A tryptophan sits in a loop of our target, cell division cycle protein 20, with a glutamate and an arginine right behind it. That puts a broad ring and two opposite charges side by side, facing our nanobody. The structures and binding effects that follow, however plausible, are computed and have not been measured.

Here is the target: MPARPRTTLHEHSAAVKALAWCPWERHLLASGGGTADRCIKFWHGATGASLQSVHTGSQVCGLLWSPSERELLSSHGFSQNELCLWSYPRMTRLREFTGHTARVLHIALSPDGGSVVSAAADETLRFWNVFAPRGAASTRFGSAAHFAAQCGIR

And here is the starting nanobody, numbered straight along the chain: QVQLVESGGGLVQAGGSLRLSCAASGFISDDNHIHWYRQAPGKEREWVAAILLLNDSTHYADSVKGRFTISRDNAKNTVYLQMNSLKPEDTAVYYCNVAILGRGGRVSDYWGQGTQVTVSS

Folding the sequences together gives this model.
């Protein structure tokens, strides 16, 4: 059997830099475009149907879905080199995480879903409390109050 | 508990129209899409259309775009699929579907029993 793609999607107007399959919605795929595009696009991955496109204002270098809440994290480059947390499907910016001094190239999720690590062109790795861990209730953004309440810490 | 019940299927000649209904019971948050799928004899189930309950935005597979319209009636908790310009290849059992994200990340996937659409030449 020759190796070839099942389908090809052409709507991004720059390099497609980010991809993430949604863990809780069948066939939901998010993709992120580079500097000339700056969009997060959503697709039905089995058919290639375009579901939604959201202009973020900066190249989209990484995407991660929350394992437990209807949220998506994106990472960006110039000008703020931020991570941005979005509600899905409203795509409201819930929070921004700044600190990197150059383009945030990759983001990854810990096995329990409670930590995100970002890797950037500033030669640093940074660790963030973004999502609730799998199986946990009421944890948001890893705040000390929320984390302490979840863990029963005085 | 979510239940979905499809209705409105039947036999129709090519070029004709049908309107399918998906009546939902139980709570479904407006953050969800309601989907239509179809399965023809001997084929895998394929996605047809979706509507986002939040704002009624609609999405279609290429094979039905321009011919099918998904819509809903909030007062009746019902999603519709208006099928125009029907072709024999539209013959299938049509299902409605919602996948609901619960606490702790558990996903519950709900399907109706399906309604048969047969398009004769």
């Amino acid at each position: 059997m020759p190796a070839r793609p099942r389908t090809t999607l052409h709507e991004h107007s720059a390099a497609v830099k980010a991809l993430a399959w949604c863990p809780w919605e069948r066939h939901l795929l998010a993709s992120g475009g580079g500097t000339a595009d700056r969009c997060i696009k959503f697709w039905h991955g089995a058919t290639g149907a375009s579901l939604q496109s959201v202009h973020t204002g900066s190249q989209v270098c990484g995407l991660l879905w929350s394992p437990s809440e209807r949220e998506l994290l994106s990472s960006h480059g110039f000008s703020q080199n931020e991570l941005c947390l979005w509600s899905y499907p409203r795509m409201t910016r819930l929070r921004e995480f700044t600190g990197h001094t150059a383009r945030v190239l990759h983001i990854a999720l810990s096995p329990d879903g409670g930590s995100v690590v970002s890797a950037a062109a500033d030669e640093t790795l940074r660790f963030w409390n973004v999502f609730a861990p799998r199986g946990a209730a009421s944890t948001r953004f890893g705040s000390a109050a929320h984390f302490a309440a979840q863990c029963g810490i005085r | 508990q979510v239940q979905l019940v499809e209705s409105g299927g039947g036999l129709v000649q090519a070029g004709g129209s049908l309107r399918l209904s998906c009546a939902a019971s139980g709570f479904i948050s407006d953050d969800n899409h309601i989907h239509w799928y179809r399965q023809a004899p001997g084929k895998e189930r394929e996605w047809v259309a979706a509507i986002l309950l939040l704002n009624d935005s609609t999405h279609y597979a290429d094979s039905v775009k321009g011919r099918f319209t998904i819509s809903r009636d909030n007062a009746k908790n019902t999603v519709y699929l208006q099928m125009n310009s029907l072709k024999p290849e539209d013959t299938a059992v049509y299902y409605c579907n919602v996948a609901i994200l619960g606490r702790g990340g558990r996903v519950s996937d709900y399907w109706g029993q399906g309604t048969q659409v047969t398009v004769s030449s």

That loop is the target's Trp24, Glu25 and Arg26. From the binder's CDR3, Leu101 and Val107 lie against the tryptophan, and Asp109 pairs with the arginine. The binder's Asp30 and Asp31, in CDR1, form salt bridges with a second target arginine, Arg90, while its framework Trp47 covers the target's His44, Thr47 and Ala49. We make each mutant from the best design so far, which we call the template, and compare the two.

We begin with D31G/L101F, and the predicted hold on the target is far looser. The model cannot place this mutant with confidence. Glycine removes the binder's salt bridge from Asp31 to Arg90, along with its contact with the target's Pro89. Phenylalanine puts a rigid ring where Leu101 nestles among the target's Trp24, Ser68, Glu69 and Arg70. Either swap could be responsible.

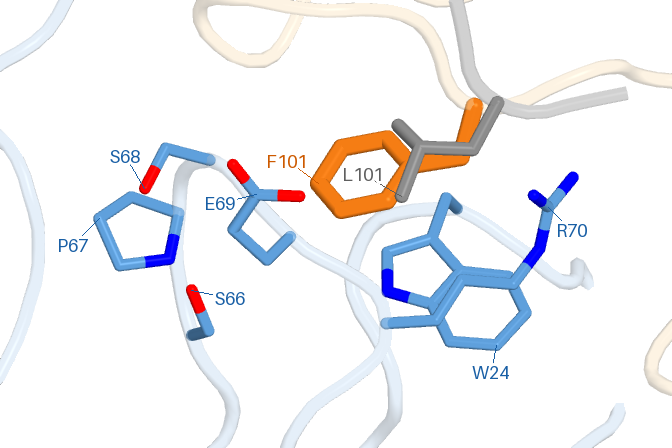
L101F, with the old side chain in gray, the new one in orange, and target residues including Trp24, Ser68, Glu69 and Arg70 in blue. The close-ups each come from a single predicted structure, whose polar contacts are dashed; the text goes by what most predictions agree on, which may be fewer bonds.

With D30G/D31G/N32K/D109N, computed binding heads sharply downward, and no reliable pose emerges. In the template, these three aspartates pair with the target's Arg90 and Arg26, and the binder's Asn32 hydrogen-bonds to the target's Arg70. Removing three negative charges and adding a positive one plausibly suits such an arginine-rich surface poorly.

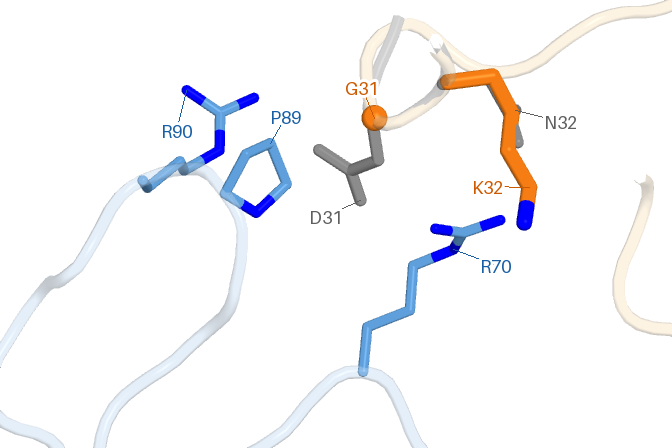
D31G and N32K, laid onto the template's pose near the target's Arg70, Pro89 and Arg90.

In the I100W/L101Y mutant, the modelled bond with the target is much weaker than in the template. The binder's Ile100 only grazes the target's Arg70, but Leu101 is well surrounded. Two large neighboring rings may be more than this space can take, although without a trustworthy pose we cannot see a clash.

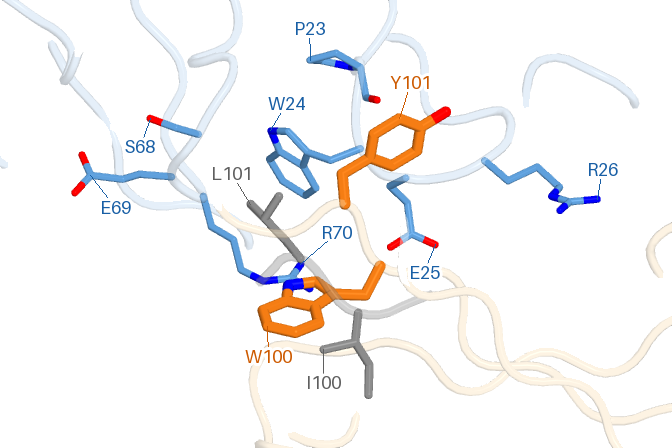
I100W and L101Y, laid onto the template's pose beside the target's Trp24, Ser68, Glu69 and Arg70.

Next, A99L/R103K in CDR3 favors binding in the prediction, and becomes our template. The binder's Ala99 hardly reaches the target, whereas leucine settles against Glu25 and Arg26. Charged residues have carbon stems, and a nonpolar side chain can rest along them. At binder position 103, arginine brushes the target's Ala137 and lysine finds no lasting partner. Filling the gap at 99 is the likelier explanation, though the swaps are not separated.

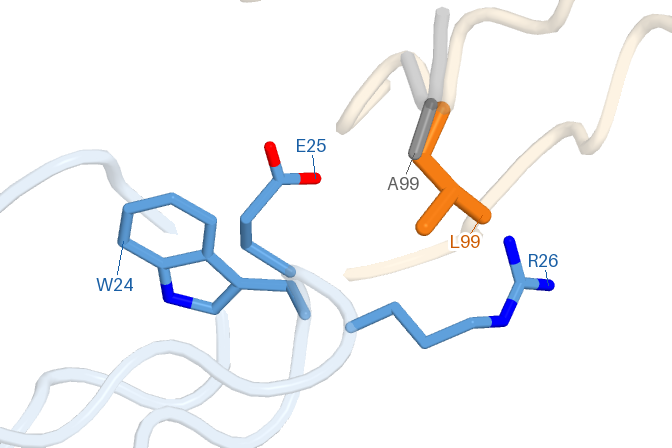
A99L beside the target's Trp24, Glu25 and Arg26.

According to the model, H59I/L101H probably impairs recognition severely, leaving the binder's placement uncertain. In the template, the binder's His59 touches the target's Leu51 and hydrogen-bonds to the backbone of Ser50, a bond isoleucine cannot make. Histidine at 101, meanwhile, trades the leucine beside the target's Trp24 for a polar ring.

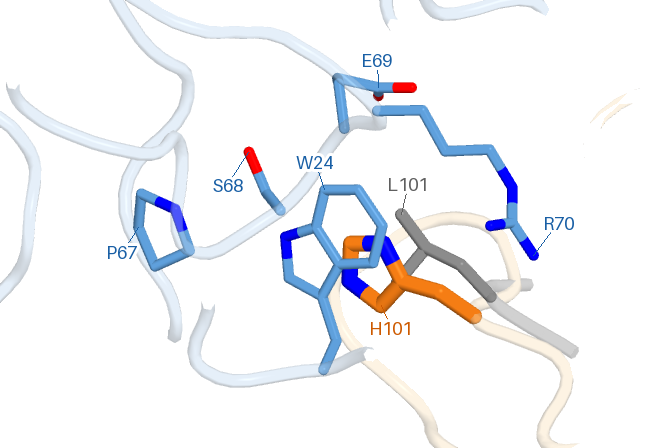
L101H among the target's Trp24, Ser68, Glu69 and Arg70.

The L54P/N97Y mutant is expected to bind far worse, and it too lacks a convincing pose. The binder's Leu54 leans on the target's Arg90, and proline would shorten that reach and constrain the CDR2 backbone. The binder's Asn97 hydrogen-bonds to the target's Arg26, an arrangement a bulky tyrosine may not preserve.

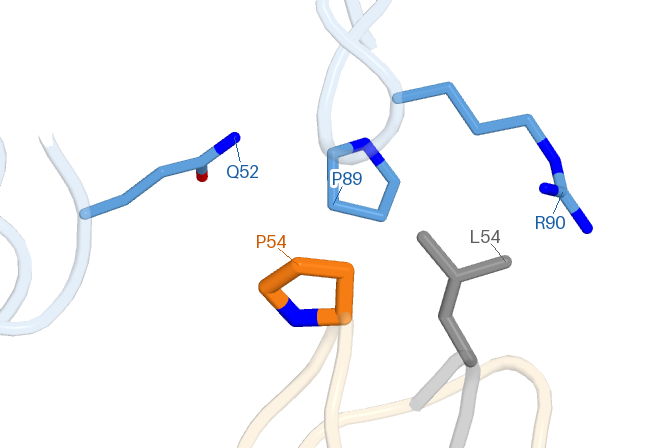
L54P near the target's Gln52, Pro89 and Arg90.

Now take L101Y/G105N, where the predicted grip is much looser and the pose is again unresolved. The binder's Gly105 only skims the target's Pro67 and Ser68, so there is little direct contact to lose there. Every mutant with a ring at 101 has fared badly, which suggests that the spot prefers leucine's shape, though that swap always has company.

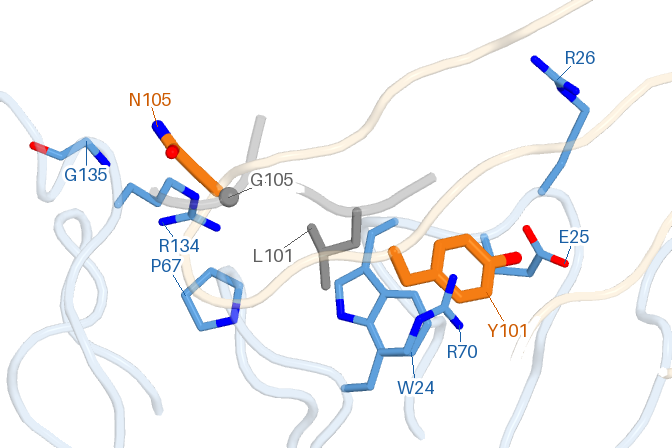
L101Y and G105N, laid onto the template's pose near the target's Trp24, Pro67, Arg70 and Arg134.

For L99Y/S108Q, the direction of computed binding is downward. Tyrosine keeps the leucine's contacts with the target's Glu25 and Arg26 and adds Trp24, while neither serine nor glutamine at binder position 108 engages the target steadily. The contacts alone do not explain the drop. Perhaps the ring fits less comfortably than a compact aliphatic group.

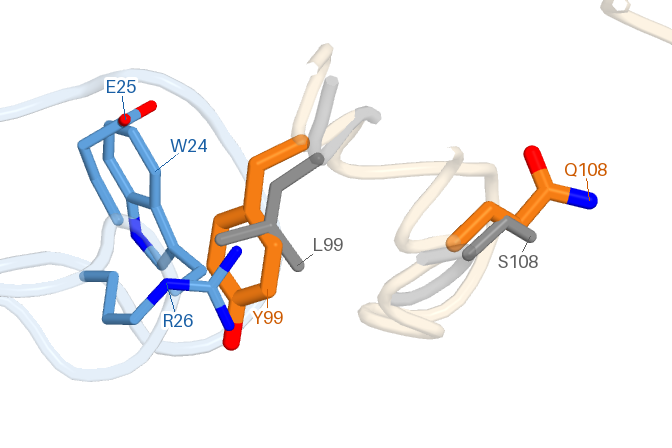
L99Y and S108Q, with the target's Trp24, Glu25 and Arg26.

In H33F/H59F/G102Y/G105N, the modelled bond is stronger than in the template, so we carry all four swaps forward. The binder's Phe33 rests against the target's Tyr88, which histidine only brushes in the outgoing template. Phe59 gives up the hydrogen bond to the target's Ser50 but stays on Leu51, a natural partner for a nonpolar ring.

In CDR3, Asn105 now meets the target's Pro67 and Ser68, and Tyr102 makes no persistent contact. There are costs: the binder's Leu101 loses Ser68, and its Gly104 loses a backbone hydrogen bond to the target's Gly135. Better nonpolar packing may outweigh these, but we cannot credit any single swap.

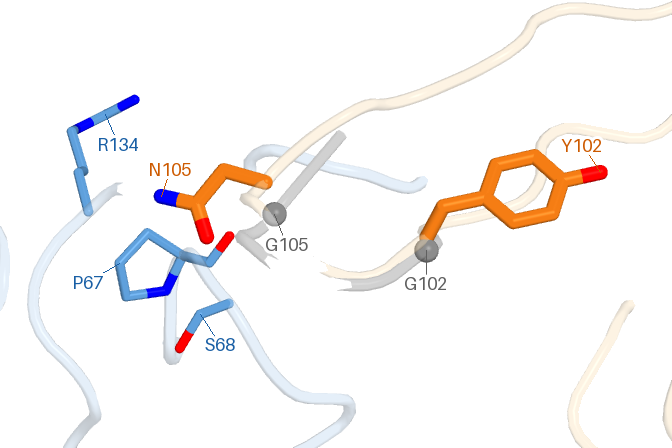
G102Y and G105N near the target's Pro67, Ser68 and Arg134.

N97E/N105S has a roughly neutral influence on predicted binding, and the template stays. Glutamate turns the hydrogen bond with the target's Arg26 into a salt bridge. Serine hydrogen-bonds to the backbone of the target's Pro67 while still touching Ser68, and the binder's Asp30 regains its salt bridge to Arg90. Why no gain? Possibly these polar pairings only repay the cost of shedding water.

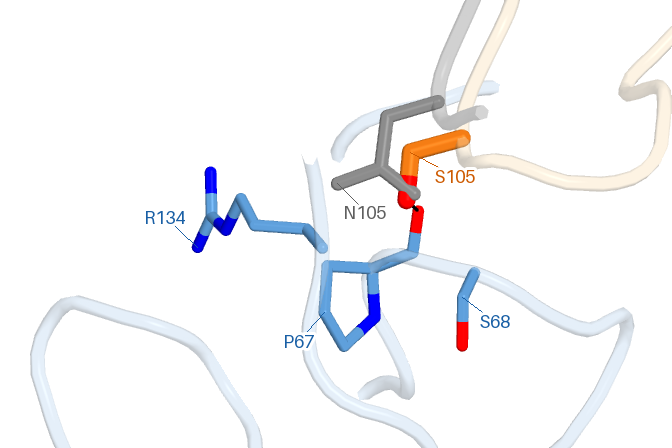
N105S beside the target's Pro67, Ser68 and Arg134.

L52E/L99N, the model says, probably damages recognition badly, and no dependable pose remains. The binder's Leu52 lies on the target's Pro89, whose ring offers a glutamate no charge partner. Asparagine at 99 is close to leucine in size, but would put a polar amide along the stems of the target's Glu25 and Arg26. Both swaps give up nonpolar contact.

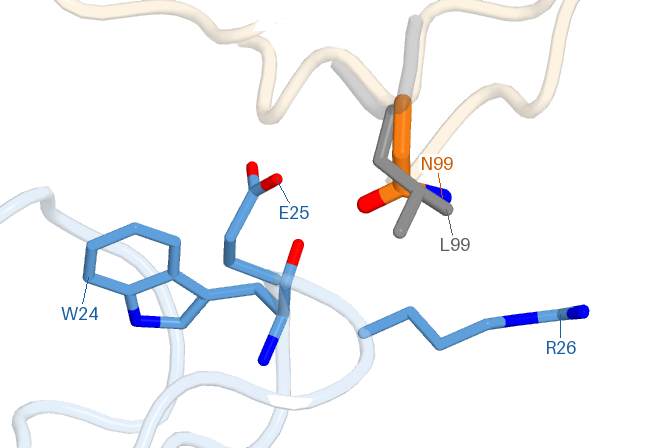
L99N beside the target's Trp24, Glu25 and Arg26.

The F33G/L99D mutant probably binds far worse as well, with no clear docking position in the model. Glycine removes the ring that meets the target's Tyr88. Aspartate at 99 might look like a partner for the target's Arg26, but Glu25 is also next door and could repel it.

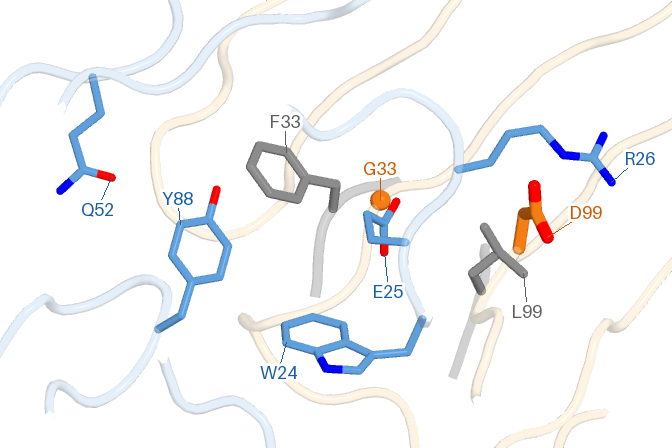
F33G and L99D, with the target's Trp24, Glu25, Arg26 and Tyr88.

Make the swaps L52G/F59Y, and the predicted hold becomes far looser. Glycine strips away the side chain covering the target's Pro89, and tyrosine adds a hydroxyl to the ring on the target's Leu51. With the pose in doubt we cannot divide the blame, but both mutants that lose the binder's Leu52 fare very poorly.

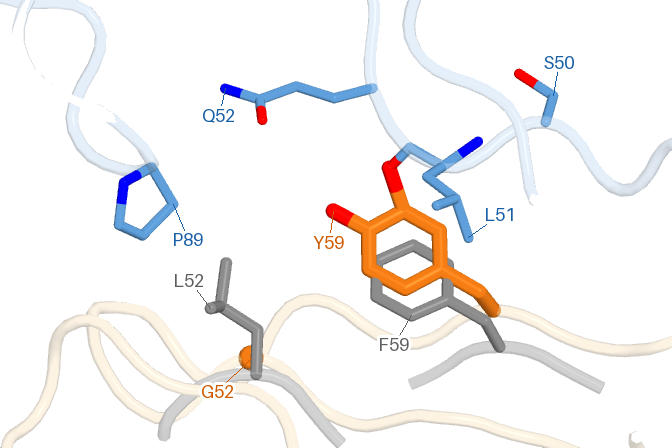
L52G and F59Y near the target's Ser50, Leu51, Gln52 and Pro89.

With F33Y/F59H, computed binding falls steeply. Yet Tyr33 keeps contact with the target's Tyr88 and adds a hydrogen bond to it. His59 stays on the target's Leu51 and recovers the bond to the Ser50 backbone, and the binder's Asp30 pairs with Arg90. These contacts do not account for the fall. Both rings become more polar, so the cost of burying them is one possibility.

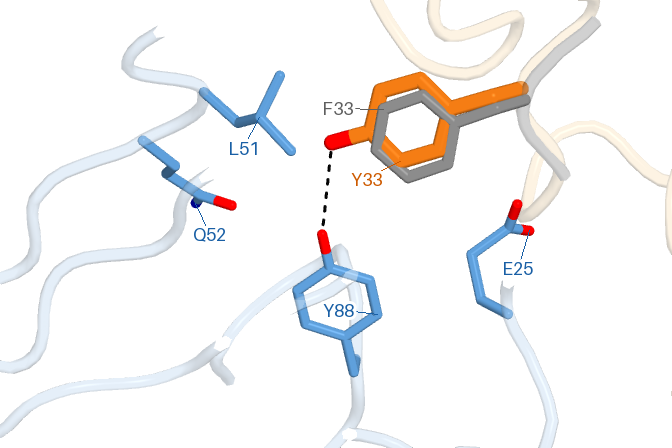
F33Y with the target's Glu25, Leu51, Gln52 and Tyr88.

In the L99I/N105G mutant, the predicted bond with the target is stronger than in the template, and we keep both swaps. Isoleucine lies along the target's Glu25 and Arg26, as leucine does. Going back to glycine at 105 gives up Pro67 and leaves only a glancing touch on Ser68. Elsewhere, the binder's Leu101 recovers its contact with Ser68, and its Asp31 gains a backbone hydrogen bond to the target's Arg70. The loops may be seating better, through either swap or both.

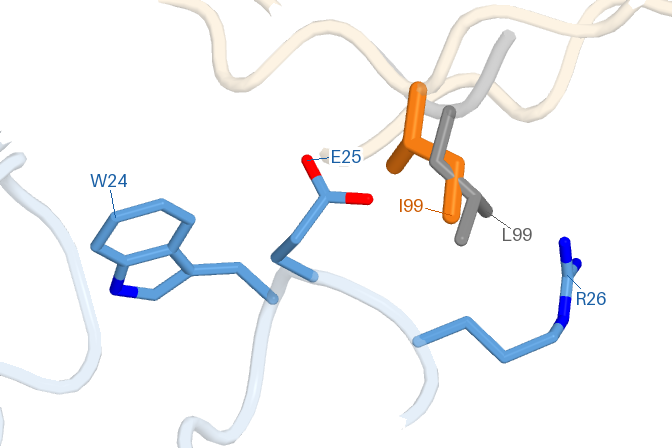
L99I beside the target's Trp24, Glu25 and Arg26.

That gives us the best design of the series: QVQLVESGGGLVQAGGSLRLSCAASGFISDDNFIHWYRQAPGKEREWVAAILLLNDSTFYADSVKGRFTISRDNAKNTVYLQMNSLKPEDTAVYYCNVIILYKGGRVSDYWGQGTQVTVSS

It differs from the start by H33F/H59F/A99I/G102Y/R103K. Its predicted binding is far better, and its interface is modelled with confidence.

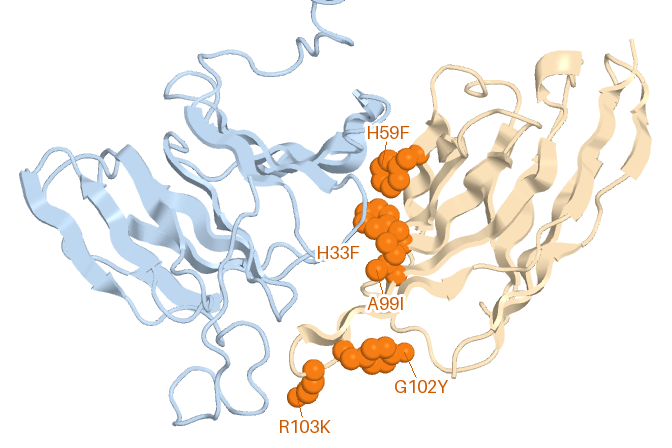
The whole final complex, with the target in pale blue, the binder in pale orange, and side chains that differ from the start as orange spheres.

So what does this target want? The predictions favor aliphatic side chains in CDR3: isoleucine or leucine at 99 along the target's Glu25 and Arg26, and leucine at 101 with valine at 107 against Trp24. They favor phenylalanines at 33 and 59, facing the target's Tyr88 and Leu51, and leucines at 52 and 54 over Pro89 and Arg90, with the framework Trp47 kept in place.

Around that packing, they favor retaining the binder's polar partners: Asp30 and Asp31 for Arg90, Asn32 for Arg70, His35 for Glu25, and Asn97 and Asp109 for Arg26. Glycine is enough at 105.

With the caution that these swaps always come in groups, the predictions argue against rings at 101, polar or aromatic residues at 99, losing the leucine at 52, and stripping away the aspartates. And an extra hydrogen bond or salt bridge is, on its own, no reason to expect a tighter hold.